# Substitutions in a minibinder against an integron-associated effector binding protein

Target, from a Bacilli integron-associated effector binding protein domain-containing protein: MSVYTLEEKDAFTVLGFGTELTSNYTDYMGIAKEKADFWAKVTTDGTLEKLKALADDSFVFAVNEAYDNKMMYYVGVLTNETLPDATRVIQFPKGTYVVVKGDAATAEELKDTLTSLAFGQALVEEQNYEYVGGPNAAVEMGTHDGKFFGEMWIPVVEK

Starting minibinder, 63 residues: MSEPRKRVLAIIARYMPDATREFKARASDGELLALLIALEIGLSYKISPEEVIRDALERLRRQ

The two are predicted to dock like this:
Amino acid sequence: MSVYTLEEKDAFTVLGFGTELTSNYTDYMGIAKEKADFWAKVTTDGTLEKLKALADDSFVFAVNEAYDNKMMYYVGVLTNETLPDATRVIQFPKGTYVVVKGDAATAEELKDTLTSLAFGQALVEEQNYEYVGGPNAAVEMGTHDGKFFGEMWIPVVEK
Amino acid sequence: MSEPRKRVLAIIARYMPDATREFKARASDGELLALLIALEIGLSYKISPEEVIRDALERLRRQ
Repeated sequence: MSVYTLEEKDAFTVLGFGTELTSNYTDYMGIAKEKADFWAKVTTDGTLEKLKALADDSFVFAVNEAYDNKMMYYVGVLTNETLPDATRVIQFPKGTYVVVKGDAATAEELKDTLTSLAFGQALVEEQNYEYVGGPNAAVEMGTHDGKFFGEMWIPVVEK
Repeated sequence: MSEPRKRVLAIIARYMPDATREFKARASDGELLALLIALEIGLSYKISPEEVIRDALERLRRQ
């Protein structure tokens, strides 16, 4: 069974709070620390609760985006509502997505596993479609039997 | 046993095949894991895999 599928999605909007990742991409421990610190911040300062109150579903998005020559990382939810203090209204295009599904014991492990399978395997194996930029997301979808489950969504185009 | 090693060597073979034998011969498992993670981060931010591999190869050759 393939590690990924190709799925068609309509356009959608994620309302995000974000931060710039300032570690070099080769400093994976620095990147991981920045992401973890940001999650701790939004979880404890009421940001995540505020986002969930606006969300159209129970999904929580961790979004990677190369934007304005920065490595940006966002926590967000699916909504067409806005907040004046939100960092970005993130537009995900209509089109084809690489989708990787997974589960893990923790939300952090889920996001790490989904990201690794998507960028370390699925996009490498996929020969007909490529990622050319734009936002991509690890989507925490819920829990079942004490495990977190979710998907990685990467917009792709035909080569 | 070394699933990350297989993944990173496959990526090298796809994007910079001429470097594959040198990585196999000279890079530790730790160095290959670090490269795999750098590739995953770089790809998620649209950094060229060839650039990431080239930078790692230069570091390997300086050892």

Binder helix 3 lay across the site, reaching target Tyr25, Tyr28 and Ile31 in one region, Ser116 and Phe119 in another, and strand residues Asn64 to Ala66. Binder helix 1 met target Ser116 and Val124, while helix 4 touched Tyr25.

All structures were computed, and binding changes represent a model's assessment of each interface rather than measurements. A script chose the substitutions, applying them to the running best.

## Design 1: Tyr45→His

Tyr45→His gave a large predicted loss. In binder helix 3, the tyrosine had contacted target Leu21, Asn64 to Ala66, Met71 and Met72, hydrogen-bonding to Asn64 and the Met72 backbone. The shorter, more polar histidine may have suited this pocket poorly, but no reliable pose emerged. The starting design remained the running best.

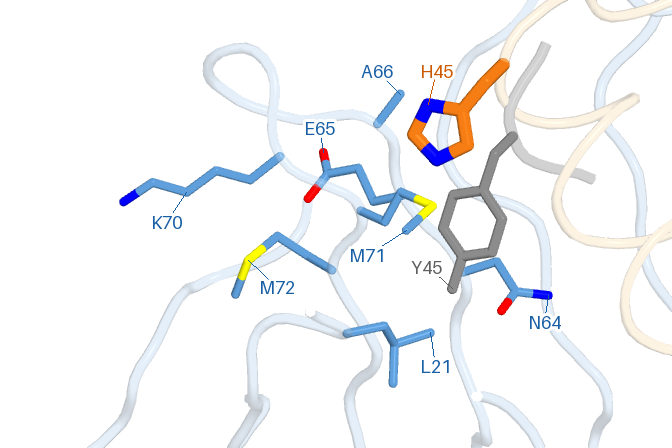
Tyr45→His near target Leu21, Asn64 and Met71, with the old side chain gray, the new one orange and target residues blue. In every panel, a dashed line is a polar contact in that particular model; only those that persist from model to model count as bonds in the text.

## Design 2: Ile37→Phe

Ile37→Phe strengthened predicted binding and was carried forward. Both side chains rested against target Tyr28 from helix 3, and the aromatic ring plausibly offered that tyrosine a broader surface.

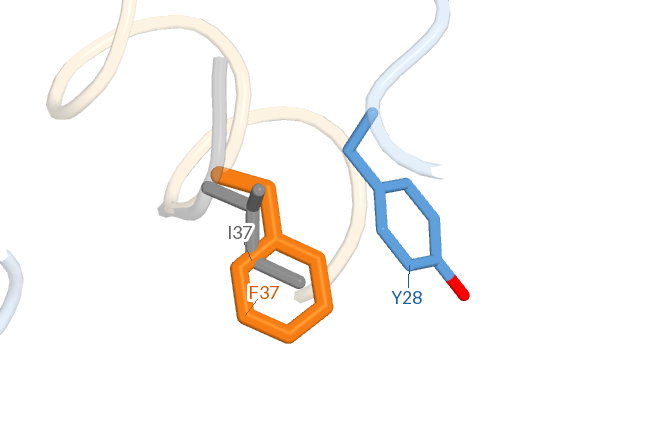
Ile37→Phe beside target Tyr28.

## Design 3: Leu43→Gly

Leu43→Gly ranked higher and became the running best. The helix 3 leucine had leaned on target Phe119, whereas glycine only grazed Phe119 and Tyr131. Binder Lys46 gained packing against Tyr131, but the contacts did not clearly explain the gain.

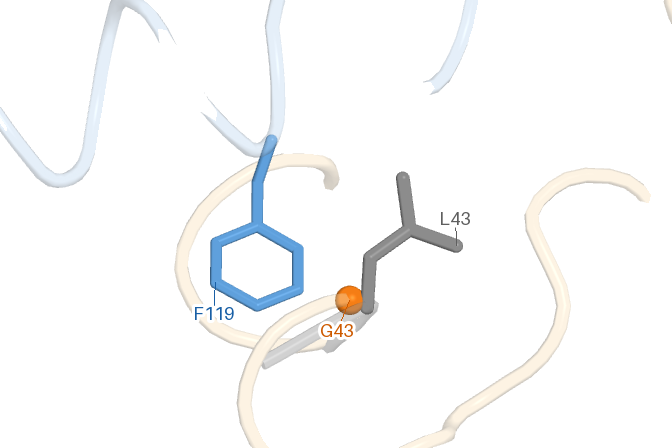
Leu43→Gly beside target Phe119.

## Design 4: Glu40→Asn

With Glu40→Asn, predicted binding was weaker, so glutamate stayed. Asparagine kept this helix 3 position's hydrogen bond to target Ser116 and added one to the Gly120 backbone. However, it gave up packing against Phe119 and Gly120, and binder Arg7 also left Gly120. The lost packing may have outweighed the new bond.

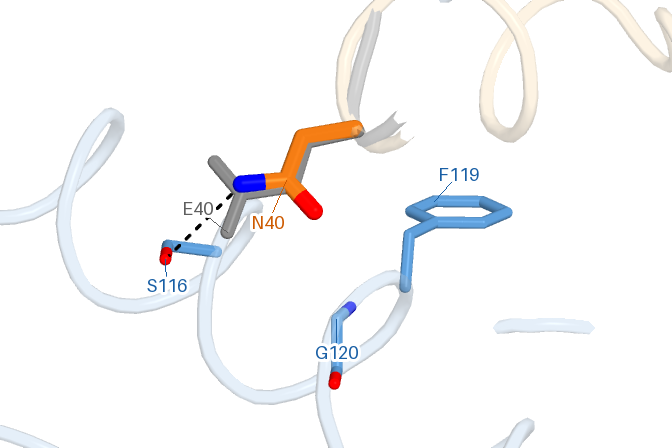
Glu40→Asn with target Ser116, Phe119 and Gly120.

## Design 5: Ala38→Lys, Lys46→Arg, Val52→Leu

Together, Ala38→Lys, Lys46→Arg and Val52→Leu ranked far lower and were discarded. In helix 3, Lys38 exchanged alanine's contact with target Tyr25 for Tyr28. In the following loop, Arg46 hydrogen-bonded to the target Tyr131 backbone but lost Gly133. Leu52, in helix 4, still met Tyr25. No single cause could be separated.

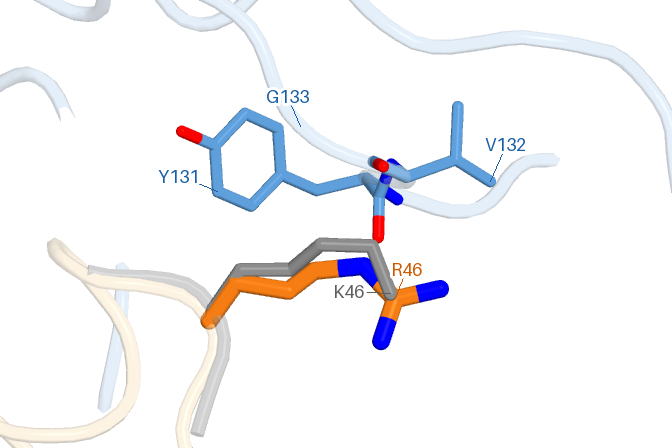
Lys46→Arg with target Tyr131, Val132 and Gly133.

## Design 6: Gly43→Asp, Val52→Asp

Predicted binding fell sharply with Gly43→Asp and Val52→Asp, and neither was kept. The binder could not be placed with confidence. These positions had faced target Phe119 and Tyr25, respectively, and burying a carboxylate against either ring would probably be costly.

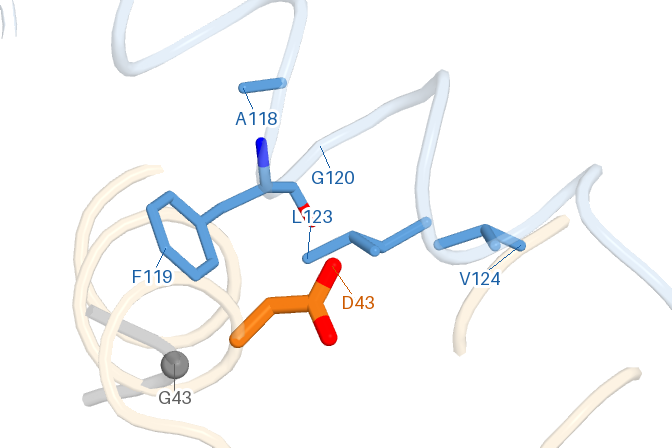
Gly43→Asp, overlaid on the earlier design's pose, near target Phe119, Leu123 and Val124.

## Design 7: Tyr15→Pro, Ile41→Ala

Tyr15→Pro with Ile41→Ala produced a large predicted loss and was rejected. No dependable pose was found. Tyr15 had only brushed target Leu123 and Val124, but proline could have distorted helix 1. Alanine removed most of the helix 3 side chain that had contacted target Tyr25, Tyr28 and Ile31. Either might have been responsible.

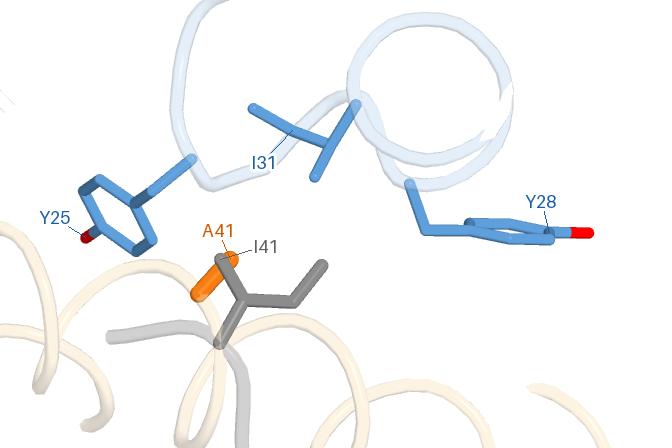
Ile41→Ala, overlaid on the earlier design's pose, with target Tyr25, Tyr28 and Ile31.

## Design 8: Val52→Trp

Val52→Trp ranked far below the running best and was dropped. Valine had fitted against target Tyr25, whereas the variant had no trustworthy pose. The bulky indole was presumably too large for that space.

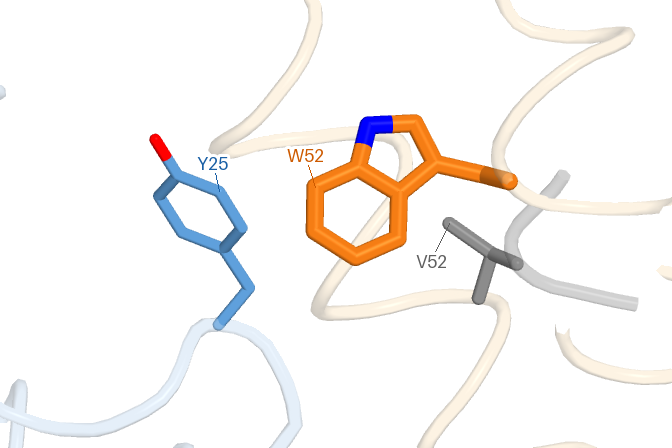
Val52→Trp beside target Tyr25.

## Design 9: Ala38→Glu, Glu40→Lys

Ala38→Glu and Glu40→Lys made predicted binding much weaker and were not retained. Glu38 preserved contact with target Tyr25 and Thr26. Lys40 formed a salt bridge with target Asp112, reached Thr115 and still hydrogen-bonded to Ser116, but abandoned Phe119 and Gly120. Binder Arg7 also lost Gly120. These losses resembled those with Asn40, although Glu38 may have contributed.

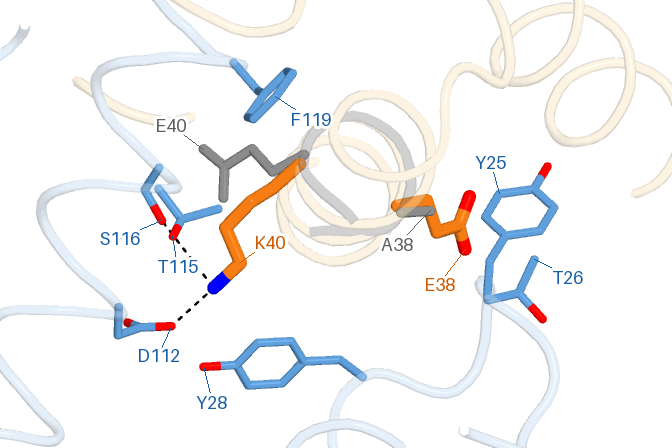
Ala38→Glu and Glu40→Lys with target Tyr25, Thr26, Asp112, Ser116 and Phe119.

## Design 10: Arg7→Gln, Tyr15→Ser, Phe37→Leu

A large predicted loss followed Arg7→Gln, Tyr15→Ser and Phe37→Leu, leaving the running best unchanged. In helix 1, Gln7 stayed against target Gly120 and hydrogen-bonded to Gln121, while Ser15 made no lasting contact. Leu37 met target Tyr28 and Thr115. The pose shifted, separating binder Glu40 from target Ser116 and binder Ile41 from target Tyr25. New contacts from binder Leu36, Leu39 and Glu40 apparently did not compensate.

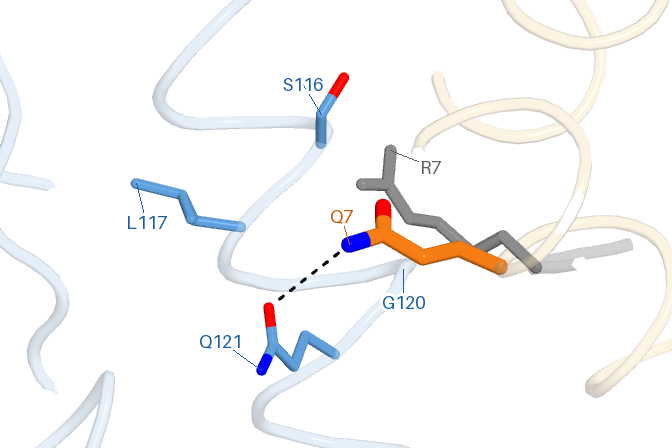
Arg7→Gln with target Ser116, Gly120 and Gln121.

## Design 11: Gly43→Met, Val52→Ile

Gly43→Met and Val52→Ile yielded a predicted gain, and both entered the running best. Methionine restored packing against target Phe119, while isoleucine maintained the Tyr25 contact and binder Lys46 lost target Tyr131. Flexible methionine may have fitted where leucine had been awkward, or isoleucine may have covered Tyr25 better than valine.

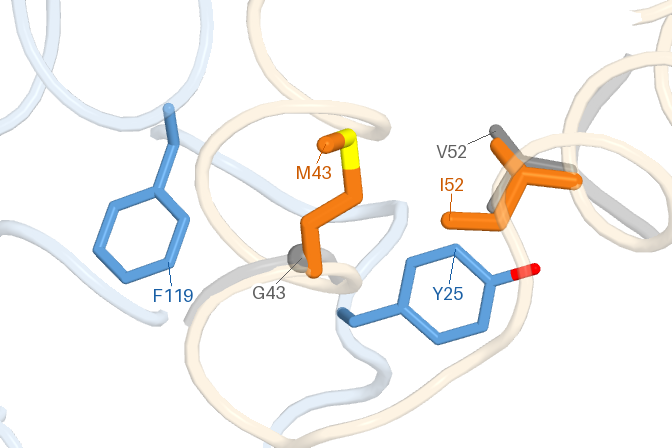
Gly43→Met and Val52→Ile with target Phe119 and Tyr25.

## Design 12: Ile11→Val, Ile41→Val, Lys46→Gly

The combination of Ile11→Val, Ile41→Val and Lys46→Gly ranked lower and was set aside. Each shortened side chain surrendered target contact. Val11, in helix 1, kept Val124 but lost Gly120, and Val41 kept Tyr25 and Ile31 but lost Tyr28. Gly46 merely skimmed Tyr131, whereas lysine had lain against Ala66 and Gly133.

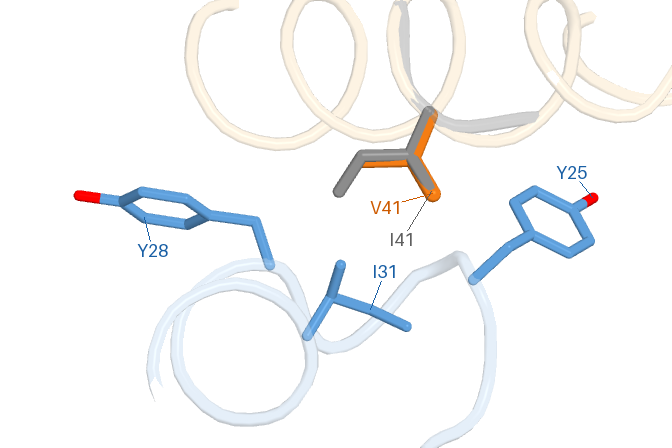
Ile41→Val with target Tyr25, Tyr28 and Ile31.

## Design 13: Ile11→Val, Tyr45→Gly, Lys46→Gly

Predicted binding was stronger with Ile11→Val, Tyr45→Gly and Lys46→Gly, and all were carried forward. Val11 retained target Gly120 and Val124, but the glycines scarcely reached Ala66, Val132 and Gly133, and the tyrosine's extensive contacts disappeared. The binder settled differently, bringing its Ala34 onto target Tyr28 and its Leu36 onto Ser116 and Phe119. Binder Glu40 left Ser116, and Ile41 left Tyr28.

Design 12 shared two of these substitutions, so the difference lay in keeping Ile41 and removing Tyr45. Glycine may have permitted a repositioning that histidine, still bulky, had not.

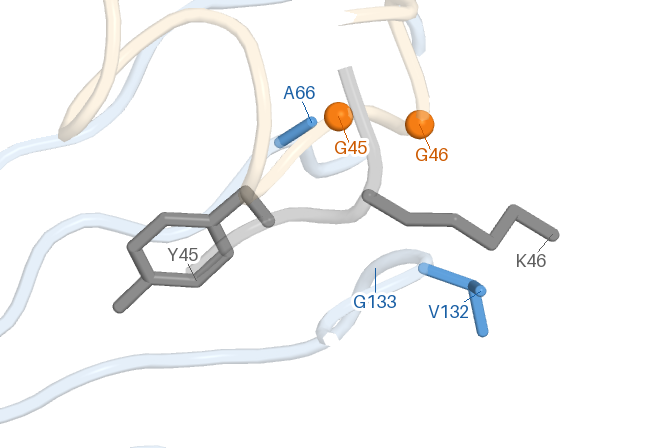
Tyr45→Gly and Lys46→Gly with target Ala66, Val132 and Gly133, the old binder overlaid on the new pose.

## Design 14: Ala38→Gly, Ser44→Glu, Arg59→Thr

Ala38→Gly, Ser44→Glu and Arg59→Thr ranked much lower and were not adopted. Gly38 lost most of alanine's contact with target Tyr25 and Thr26. In helix 3, Glu44 touched more of the target and hydrogen-bonded to the Ala66 backbone, but lacked the backbone hydrogen bonds that Ser44 made to Tyr131 and Gly134. Thr59, in helix 4, forfeited arginine's salt bridge with target Asp27. Binder Leu36 also lost Phe119, leaving several plausible causes.

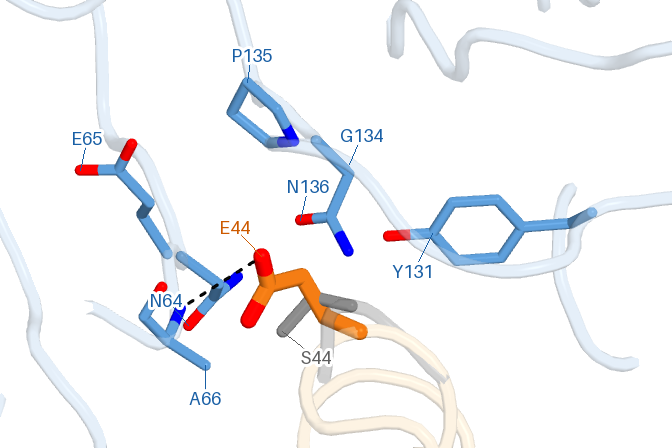
Ser44→Glu with target Asn64, Ala66, Tyr131 and Gly134.

## Design 15: Tyr15→Pro, Leu39→Ala, Gly46→Ala

Tyr15→Pro, Leu39→Ala and Gly46→Ala greatly weakened predicted binding and were discarded. The pose was too uncertain to interpret. Tyr15 had rested on target Val124 and Leu39, in helix 3, on Phe119, while Gly46 lay loosely beside Val132 and Gly133. Helix distortion, lost packing or a stiffer loop could each have contributed.

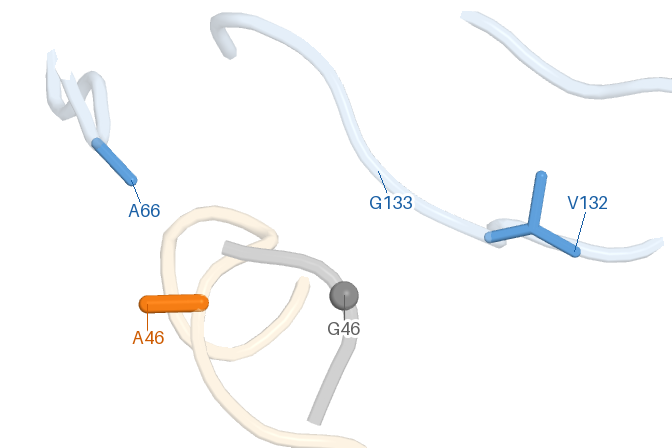
Gly46→Ala, overlaid on the earlier design's pose, with target Ala66, Val132 and Gly133.

## Design 16: Ile52→Leu

Ile52→Leu brought a predicted loss, so isoleucine stayed. Leucine still met target Tyr25, but binder Leu36 lost target Phe119 and binder Ala38 lost target Thr26. Because these side chains are isomers, branching probably affected how the binder sat.

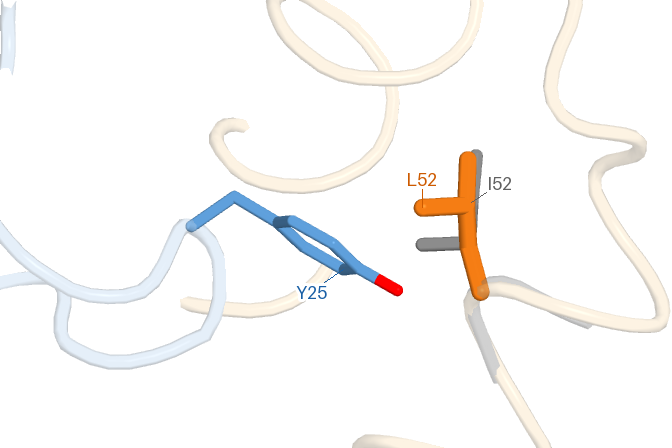
Ile52→Leu beside target Tyr25.

## Final design

Design 13 was the overall best, ranking far above the start with a confidently predicted interface. It carried Ile11→Val, Ile37→Phe, Leu43→Met, Tyr45→Gly, Lys46→Gly and Val52→Ile.

Final sequence: MSEPRKRVLAVIARYMPDATREFKARASDGELLALLFALEIGMSGGISPEEIIRDALERLRRQ

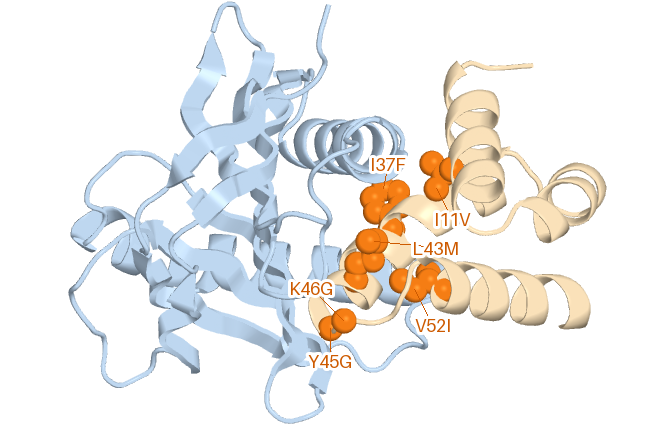
The final complex, with the target pale blue, the binder pale orange and side chains differing from the start as orange spheres.

## What the predictions favored

The predictions favored hydrophobic coverage of the target's aromatic residues. Target Tyr28 preferred phenylalanine to isoleucine at binder position 37. Target Tyr25 was best served by a β-branched residue at 52, alongside binder Ala38 and Ile47. Binder Leu36, Leu39 and Met43 covered target Phe119, and binder Ile41 met target Ile31 and Met71. From helix 1, Val11 and Tyr15 rested on target Val124.

Polar contacts completed the modelled interface. Binder Glu40 formed a salt bridge with target Lys35, and binder Arg59 with target Asp27. Binder Asp55 hydrogen-bonded to target Tyr25, and the Ser44 backbone to target Tyr131 and Gly134. Glycines at 45 and 46 accompanied the best pose, although neither was tested alone.

The predictions disfavored Asn40, His45, Leu52 and Trp52 as single binder substitutions. Evidence from combinations, which was less certain, argued against proline at 15, aspartate facing the target's rings, shortening Ile41 and replacing Ala38. Added hydrogen bonds or salt bridges did not rescue designs that lost contacts elsewhere.